The target is a Barstar (barnase inhibitor) domain-containing protein from Lysobacter.

Target sequence: MSALSPTPTDRLGRLLDAIAARKDDGSRFHCLDLRPRAPDRLGEVCALLRLSPRDCALAPAQPQAPDDLRRWLLKPMRGAATQSWLNGALFDEFVARLDALAGAAPRWRRLSRDIHAPLRPALGAVWDAFVADAGDEGAWLILCTWEGAADPFATPA

Starting binder: MSEARKVYKEMKKDFKKAMKEFKKVAEALDDEELYEQVDKELEEELKELEQQVDEVEESGDEEEEEELVEEMREMKKEFIRGMKKIIKALQ

Folding the sequences together gives this model.
């Protein structure tokens, strides 16, 4: 039943799982396939996250979205000291594999913070979401989630 | 041999032992590129640390040596702990 060979997206997710395991701070990261050349990317993402597209936007990720995602992956949560070149190495490999699947650096967008609403979809505590879009070559949704009981960015009591 | 050199050699030995186990896991996952990337980064870190050991031995500065030894001790702890977590999560 689970003997199928891993897809390239499964291998990307495996790298993210390794990073989350190393951080060991309750954060989790996911990589999902999106439709290549979807006509309504925002609608697709919002449907997956059970959000209203009227409350969201996919904004161009400026500066570069890989740098923003890198900070998420490497940033300690709630004072955890997980400072390591190792997570940097795993992330560099993740970016290299994604670039290879895309055939070039994909176009990065981020689910909007311009609406000033917390990103709290029905899929649990999703705190950030990125889209890497490579047109005909593919598209991916990368999710940053938190399994802890409290807001990972809240000031501790 | 200086204390810094001794700690460096012991740390390197422990890192290489952990990498042998990681290599087996990466091979079982048909993902040898993951091993190669981590190994490449480890070799670069070890090279930089050895250069710092060389500098401390040349200067003879006892305070700098104590700081470097503590840094390597923390790096060893973080690397071993992190690799164990990664290996466990991937199996």
């Amino acid at each position: 039943m689970s003997a199928l060979s891993p897809t390239p997206t499964d291998r990307l997710g495996r790298l993210l799982d390794a990073i989350a395991a190393r951080k060991d701070d309750g954060s989790r990261f996911h990589c999902l396939d999106l439709r290549p050349r979807a006509p309504d990317r925002l609608g697709e993402v919002c449907a997956l996250l059970r959000l209203s597209p009227r409350d969201c936007a996919l904004a161009p990720a400026q500066p570069q979205a890989p740098d923003d995602l890198r900070r998420w992956l490497l940033k300690p949560m709630r004072g955890a000291a997980t400072q390591s070149w190792l997570n940097g190495a795993l992330f560099d490999e993740f970016v290299a594999r994604l670039d290879a699947l895309a055939g070039a650096a994909p176009r990065w967008r981020r689910l909007s913070r311009d609406i000033h609403a917390p990103l709290r979809p029905a899929l649990g505590a999703v705190w950030d979401a990125f889209v890497a879009d490579a047109g005909d070559e593919g598209a991916w949704l990368i999710l940053c989630t938190w399994e802890g009981a409290a807001d990972p960015f809240a000031t501790p009591a | 041999m200086s204390e810094a050199r001794k700690v460096y050699k012991e740390m390197k030995k422990d890192f290489k032992k952990a990498m042998k186990e990681f290599k087996k896991v990466a091979e079982a996952l048909d993902d040898e590129e993951l091993y190669e990337q981590v190994d490449k980064e480890l070799e670069e870190e070890l090279k930089e640390l050895e250069q710092q050991v060389d500098e401390v031995e040349e200067s003879g500065d006892e305070e700098e040596e104590e700081e470097l030894v503590e840094e390597m001790r923390e790096m060893k702890k973080e690397f071993i702990r992190g690799m164990k977590k990664i290996i466990k999560a991937l199996q």

Every structure and effect described here comes from computational prediction, not measurement.

Introducing E41F into the starting binder, the first parent, leaves its predicted affinity for the target about the same. The parent cannot be placed reliably on the target, so Glu41, in its second helix, has no contacts to compare. The phenylalanine that replaces it lies against the target's Trp85, Leu86 and Ala89. An aromatic ring suits such a nonpolar patch, but a plausible contact need not bring an overall gain, and the edit is not kept.

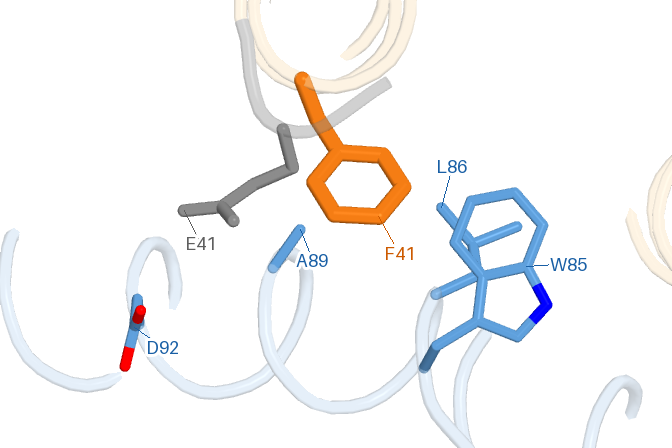
E41F, with the old side chain in gray, the new one in orange, and target residues Trp85, Leu86, Ala89 and Asp92 in blue. In every panel, a dashed line is a polar contact in that particular model; some don't hold up in repeat predictions, and the text doesn't count them.

Mutant K85E is predicted to behave as a weaker binder than the parent. The edit turns a positive charge on the binder's third helix into a negative one. Neither version settles into a dependable position on the target, so no particular contact explains the loss, and the lysine stays.

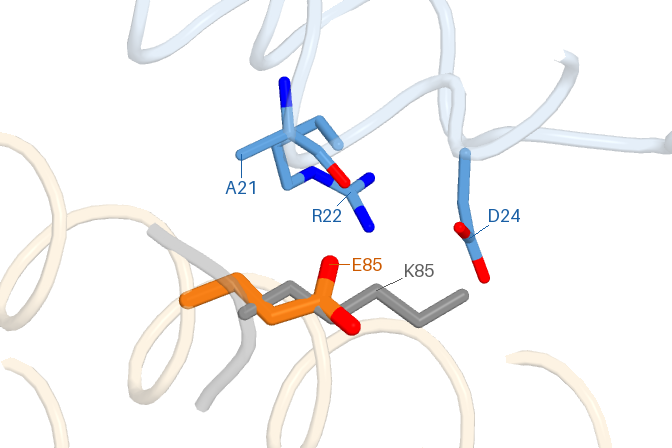
K85E, shown with target residues Ala21, Arg22 and Asp24.

For the M83W+K85Q mutant, computed affinity falls relative to the parent. Both edits lie in the third helix, where a flexible methionine becomes a bulky tryptophan and a lysine gives way to a neutral amide. The binding arrangement remains uncertain, and the two effects cannot be separated. Both edits are dropped.

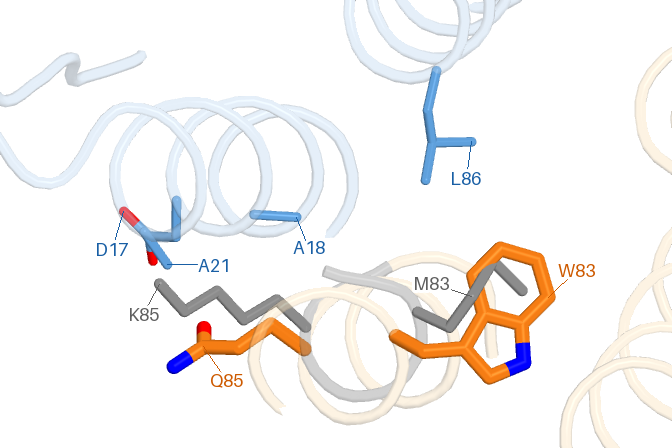
M83W+K85Q, with the parent overlaid on the mutant's pose, and target residues Asp17, Ala18, Ala21 and Leu86.

With F79V, the binder is predicted to grip the target less well. Valine is smaller than the phenylalanine it replaces in the third helix, and its branched side chain is less suited to a helical backbone. Either property could matter, though there are no trustworthy contacts to tell. The binder keeps Phe79.

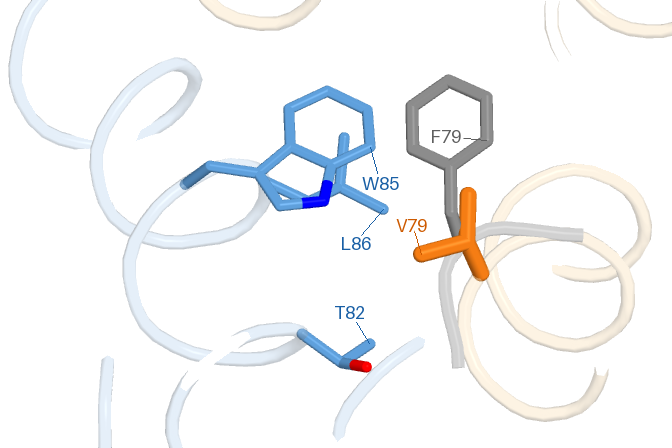
F79V, shown with target residues Thr82, Trp85 and Leu86.

Once K85V is made, binding is expected to decrease relative to the parent, and the binder still has no well-defined placement. Acidic, neutral polar and nonpolar replacements for its Lys85 have now all appeared in poorer mutants. This suggests that the lysine is useful, although the glutamine came with a second edit. The parent is unchanged.

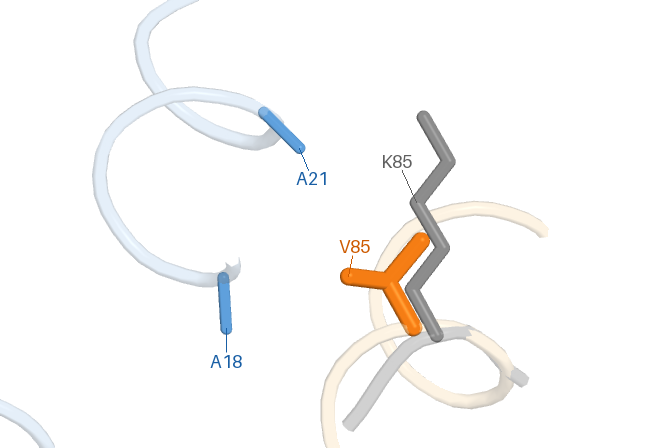
K85V, with the parent overlaid on the mutant's pose, and target residues Ala18 and Ala21.

Introducing E45Y+A89M lowers the binder's predicted affinity. An aromatic ring replaces an acid in the second helix, and a long methionine replaces a small alanine in the third. The added nonpolar surface does not produce a clear binding mode, so the cause of the loss is unresolved. Neither edit is retained.

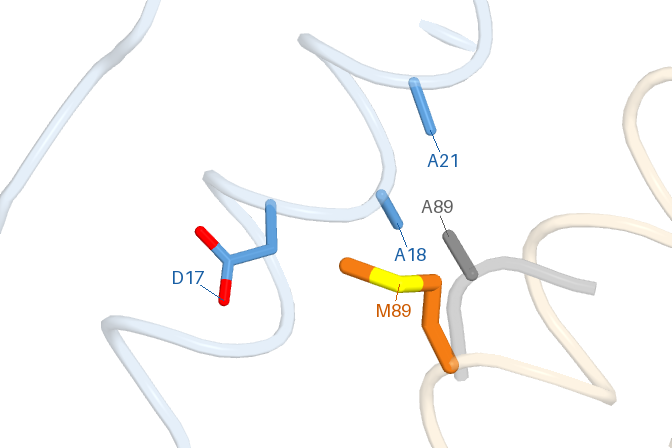
The A89M edit of E45Y+A89M, shown with target residues Asp17, Ala18 and Ala21.

Mutant D30W+M83W is modelled as a poorer binder. It places one tryptophan in the loop between the first two helices and another in the third helix, with no reliable target contacts for either. M83W has now featured in two unfavorable pairs, but never alone, so it cannot be assigned the blame. This pair is also discarded.

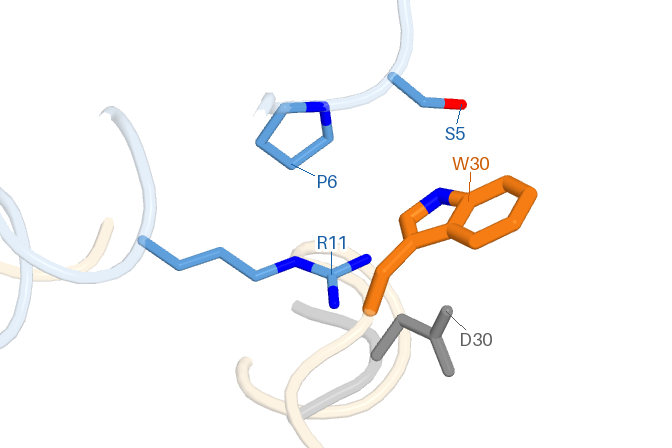
The D30W edit of D30W+M83W, shown with target residues Ser5, Pro6 and Arg11.

For the D30N mutant, predicted affinity stays level with the parent. Asparagine keeps roughly the shape of the loop's aspartate while removing its charge. The binder's position is as uncertain as before, and that charge appears to matter little at this stage. The starting design remains the parent.

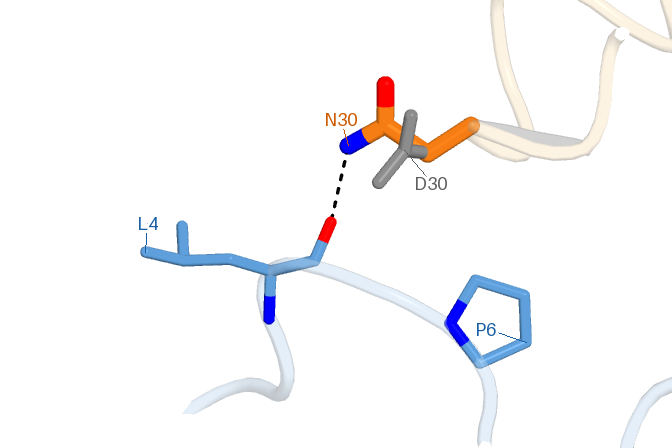
D30N, with the parent overlaid on the mutant's pose, and target residues Leu4 and Pro6.

With G82N, the binder is predicted to grip the target better. It now takes up a well-defined position, in which Asn82 on its third helix rests against the target's Arg22. Glycine has no side chain to offer and tends to destabilize helices, so asparagine may both steady the helix and supply a polar surface suited to the arginine. This mutant becomes the parent.

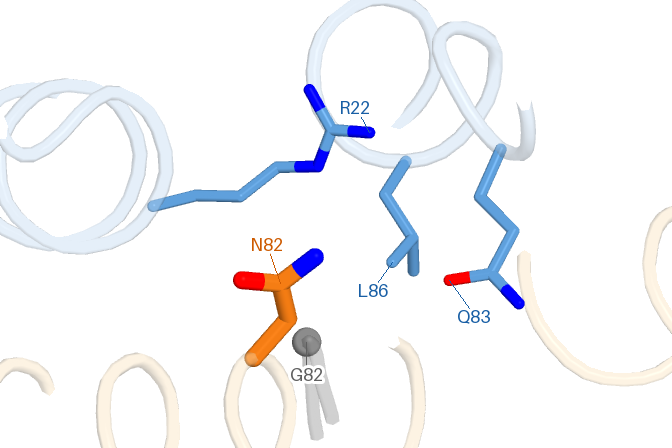
G82N, shown with target residues Arg22, Gln83 and Leu86.

Once A89I is added, binding is expected to weaken relative to the new parent. The binder's Ala89, near the end of the third helix, sits against the target's Asp17 and Ala18. With isoleucine there, the complex is no longer predicted with confidence. The larger side chain may be hard to accommodate as this parent sits on the target, and the mutant is set aside.

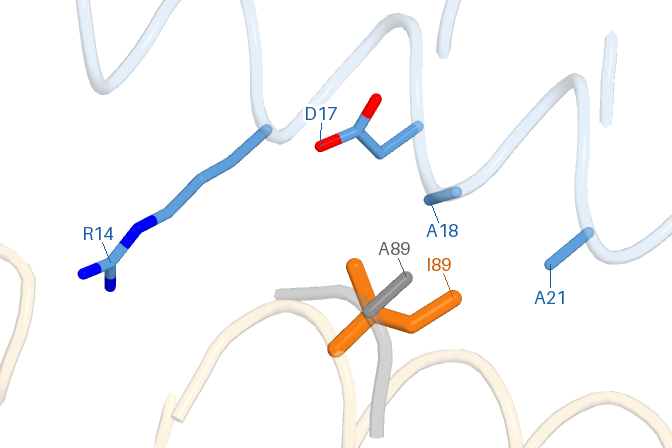
A89I, shown with target residues Arg14, Asp17, Ala18 and Ala21.

Introducing E33S+I86A sharply lowers predicted affinity, and the defined binding mode disappears. In the parent, Glu33 on the second helix lies near the target's like-charged Glu93, while Ile86 on the third nestles against the target's Ala18, Leu86 and Leu90. Serine should ease the repulsion, so stripping away the isoleucine's hydrophobic packing is the likelier cause, although neither edit is tested alone. Both are rejected.

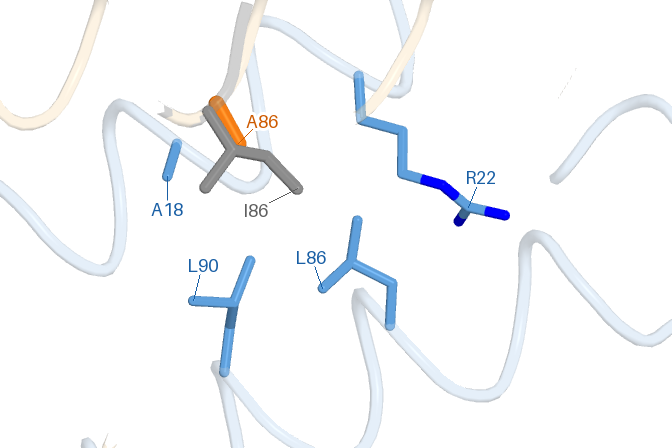
The I86A edit of E33S+I86A, shown with target residues Ala18, Arg22, Leu86 and Leu90.

Mutant M75K+A89G is predicted to be a much weaker binder. The parent's Met75, in the third helix, has a backbone hydrogen bond with the target's Gln83, and the parent's Ala89 meets the target's Asp17 and Ala18. The mutant has no dependable placement. Glycine may cost both packing and helix stability, and lysine adds a charge where there was none, but their shares in the loss are unknown. The parent stands.

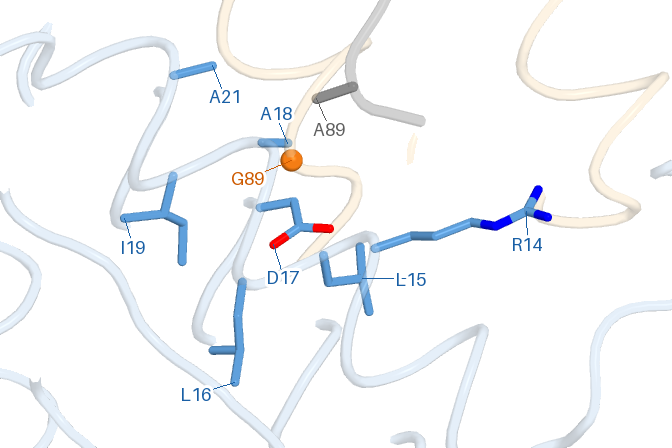
The A89G edit of M75K+A89G, overlaid on the parent's pose, with target residues including Arg14, Asp17, Ala18 and Ala21.

For the E33R+A89I mutant, predicted affinity rises. The binder's Arg33 forms a salt bridge with the target's Glu93, turning a repulsion into an attraction, although it also approaches the target's positive Arg97. The binder's Ile89 lies against the target's Asp17 and Ala18, as the alanine did. Elsewhere, binder Leu34 and Val38 gain packing against target Ala89 and Leu86, respectively. In exchange, binder Asp31 stops packing against target Glu93, and binder Lys85 loses its contact with target Ala21 and its salt bridge to target Asp24.

Because A89I alone is unfavorable on the same parent, the charge reversal is what makes the difference, perhaps by seating the binder in a way that accommodates the isoleucine. Whether the isoleucine then contributes is unknown. Both edits pass into the new parent.

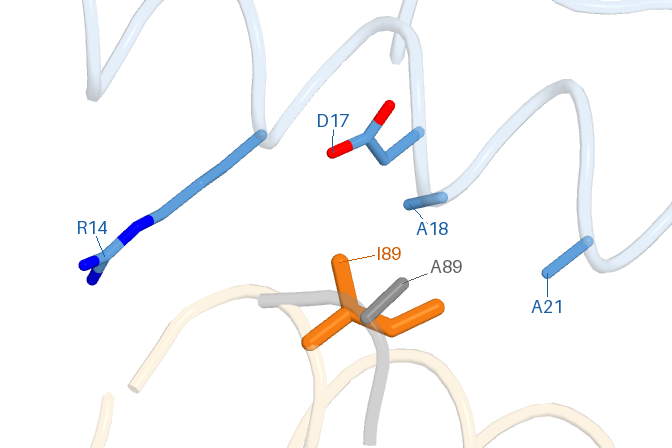
The A89I edit of E33R+A89I, shown with target residues Arg14, Asp17, Ala18 and Ala21.

With R33M+I89F, the binder's modelled grip is far worse, and its position becomes uncertain again. Methionine cannot keep the salt bridge to the target's Glu93, and a rigid phenylalanine ring may fit poorly where isoleucine met the target's Asp17 and Ala18. Either change, or both, could account for the drop, and neither is kept.

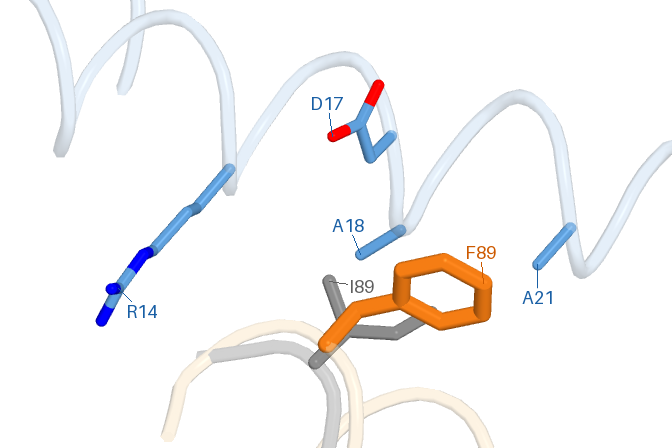
The I89F edit of R33M+I89F, shown with target residues Arg14, Asp17, Ala18 and Ala21.

Once M75Q is made, binding is expected to stay level with the parent. The parent's Met75 only grazes the target's Gln83, a loop residue, whereas the glutamine mutant has a backbone hydrogen bond with it. This position seems to tolerate a neutral polar side chain of similar size, but the bond brings no clear benefit, so methionine remains.

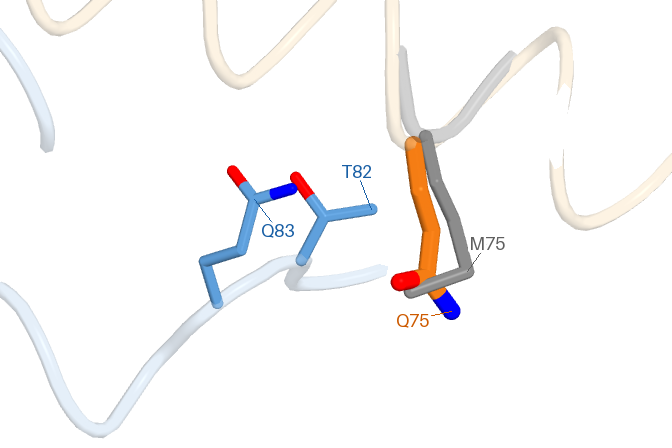
M75Q, shown with target residues Thr82 and Gln83.

Introducing D31F raises the binder's predicted affinity. Its Asp31, at the start of the second helix, has mixed surroundings: a salt bridge with the target's Arg97, but a like charge nearby in the target's Glu93. Phenylalanine instead packs against both of these and the target's Leu15. Farther along the helix, binder Glu45 trades a hydrogen bond to target Trp85 for contact with target Gln83.

Charged side chains have nonpolar stems on which a ring can rest. That packing, together with relief from repulsion, probably outweighs the lost salt bridge. D31F is carried forward.

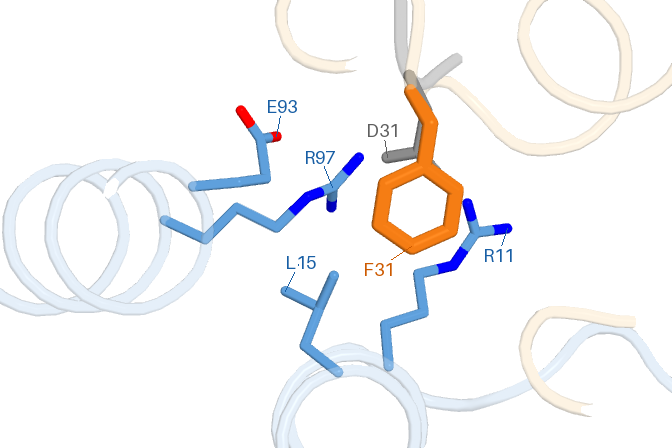
D31F, shown with target residues Arg11, Leu15, Glu93 and Arg97.

Mutant Q37N+Q91M is predicted to bind about as well as the parent. The binder's Gln37, in the second helix, touches the target's Ala89 and hydrogen-bonds to its Asp92, while the shorter asparagine makes no lasting contact. At the binder's C terminus, Met91 retains the backbone hydrogen bond with the target's Arg14. The contacts of Gln37 thus appear dispensable, unless the methionine offsets their loss. The pair is not adopted.

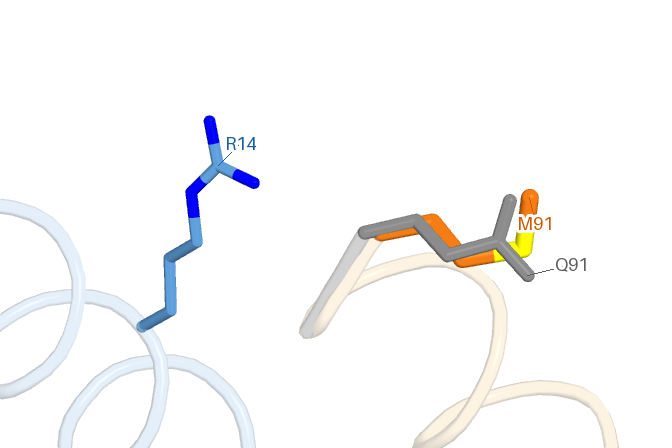
The Q91M edit of Q37N+Q91M, shown with target residue Arg14.

For the L29T+L90F mutant, computed affinity rises relative to the parent. Thr29, at the end of the binder's first helix, preserves the leucine's backbone hydrogen bond with the target's Arg11. Phe90, at the end of the third, keeps both the backbone hydrogen bond and the packing with the target's Arg14, but gives up contact with its Leu15. Meanwhile, binder Glu45 regains its hydrogen bond to target Trp85, binder Lys85 returns to target Ala21, and binder Gln91 loses its backbone bond with target Arg14.

An aromatic ring can lie favorably against arginine, and a small shift in the binder's seating may also help, but the contacts do not single out either edit. Both are kept.

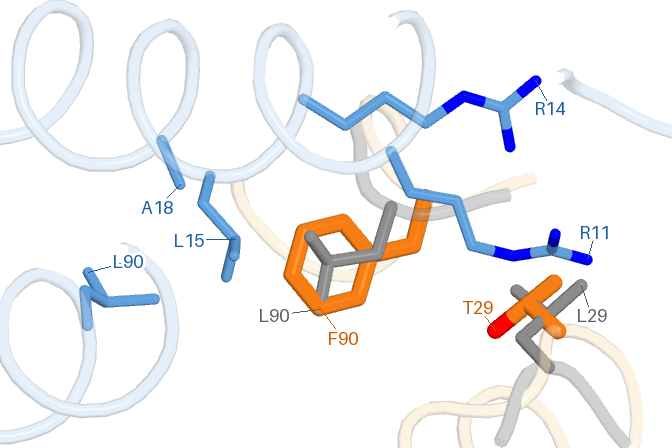
L29T+L90F, shown with target residues Arg11, Arg14, Leu15, Ala18 and Leu90.

The best design overall is L29T+D31F+E33R+G82N+A89I+L90F. It is predicted to bind far better than the starting design, and its interface is modelled with confidence.

Final binder: MSEARKVYKEMKKDFKKAMKEFKKVAEATDFERLYEQVDKELEEELKELEQQVDEVEESGDEEEEEELVEEMREMKKEFIRNMKKIIKIFQ

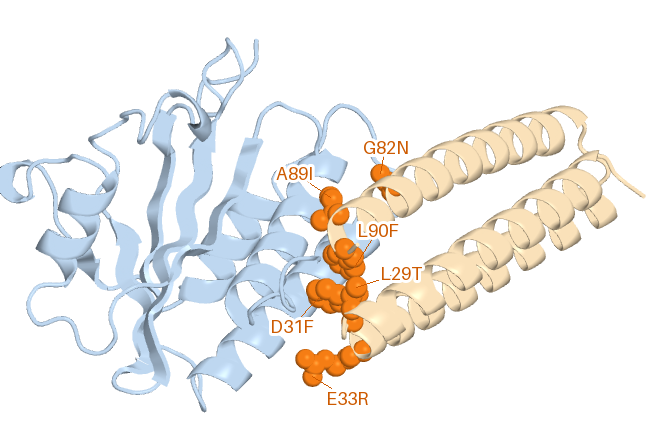
The final complex, with the target in pale blue, the binder in pale orange, and side chains that differ from the start as orange spheres.

Against this target, the predictions favor a binder whose second and third helices cover a nonpolar patch and complement the charges around it. On the second helix, binder Leu34, Val38 and Leu42 together provide hydrophobic packing against the target's Trp85, Leu86, Ala89 and Leu90, while binder Glu45 hydrogen-bonds to target Gln83 and Trp85. Binder position 31 favors an aromatic ring over an acid, and in the final design that ring lies against the target's Arg11, Leu15 and Arg97. Position 33 favors a positive side chain that can reach the target's Glu93.

On the binder's third helix, the predictions favor asparagine over glycine at position 82, beside the target's Arg22. They also support retaining Phe79 against target Gln83, Lys85 against target Ala21 and, less directly, Ile86 against target Leu86. The binder's Ile89 and Phe90 supply bulky nonpolar contact around the target's Arg14, Asp17 and Ala18, though neither is shown to help on its own.

The predictions argue against acidic side chains near the target's Glu93, glycine in the binder's third helix, and shrinking its large hydrophobic contact residues. Added bulk is not favored everywhere, and at binder position 89 it is best judged together with the rest of the interface.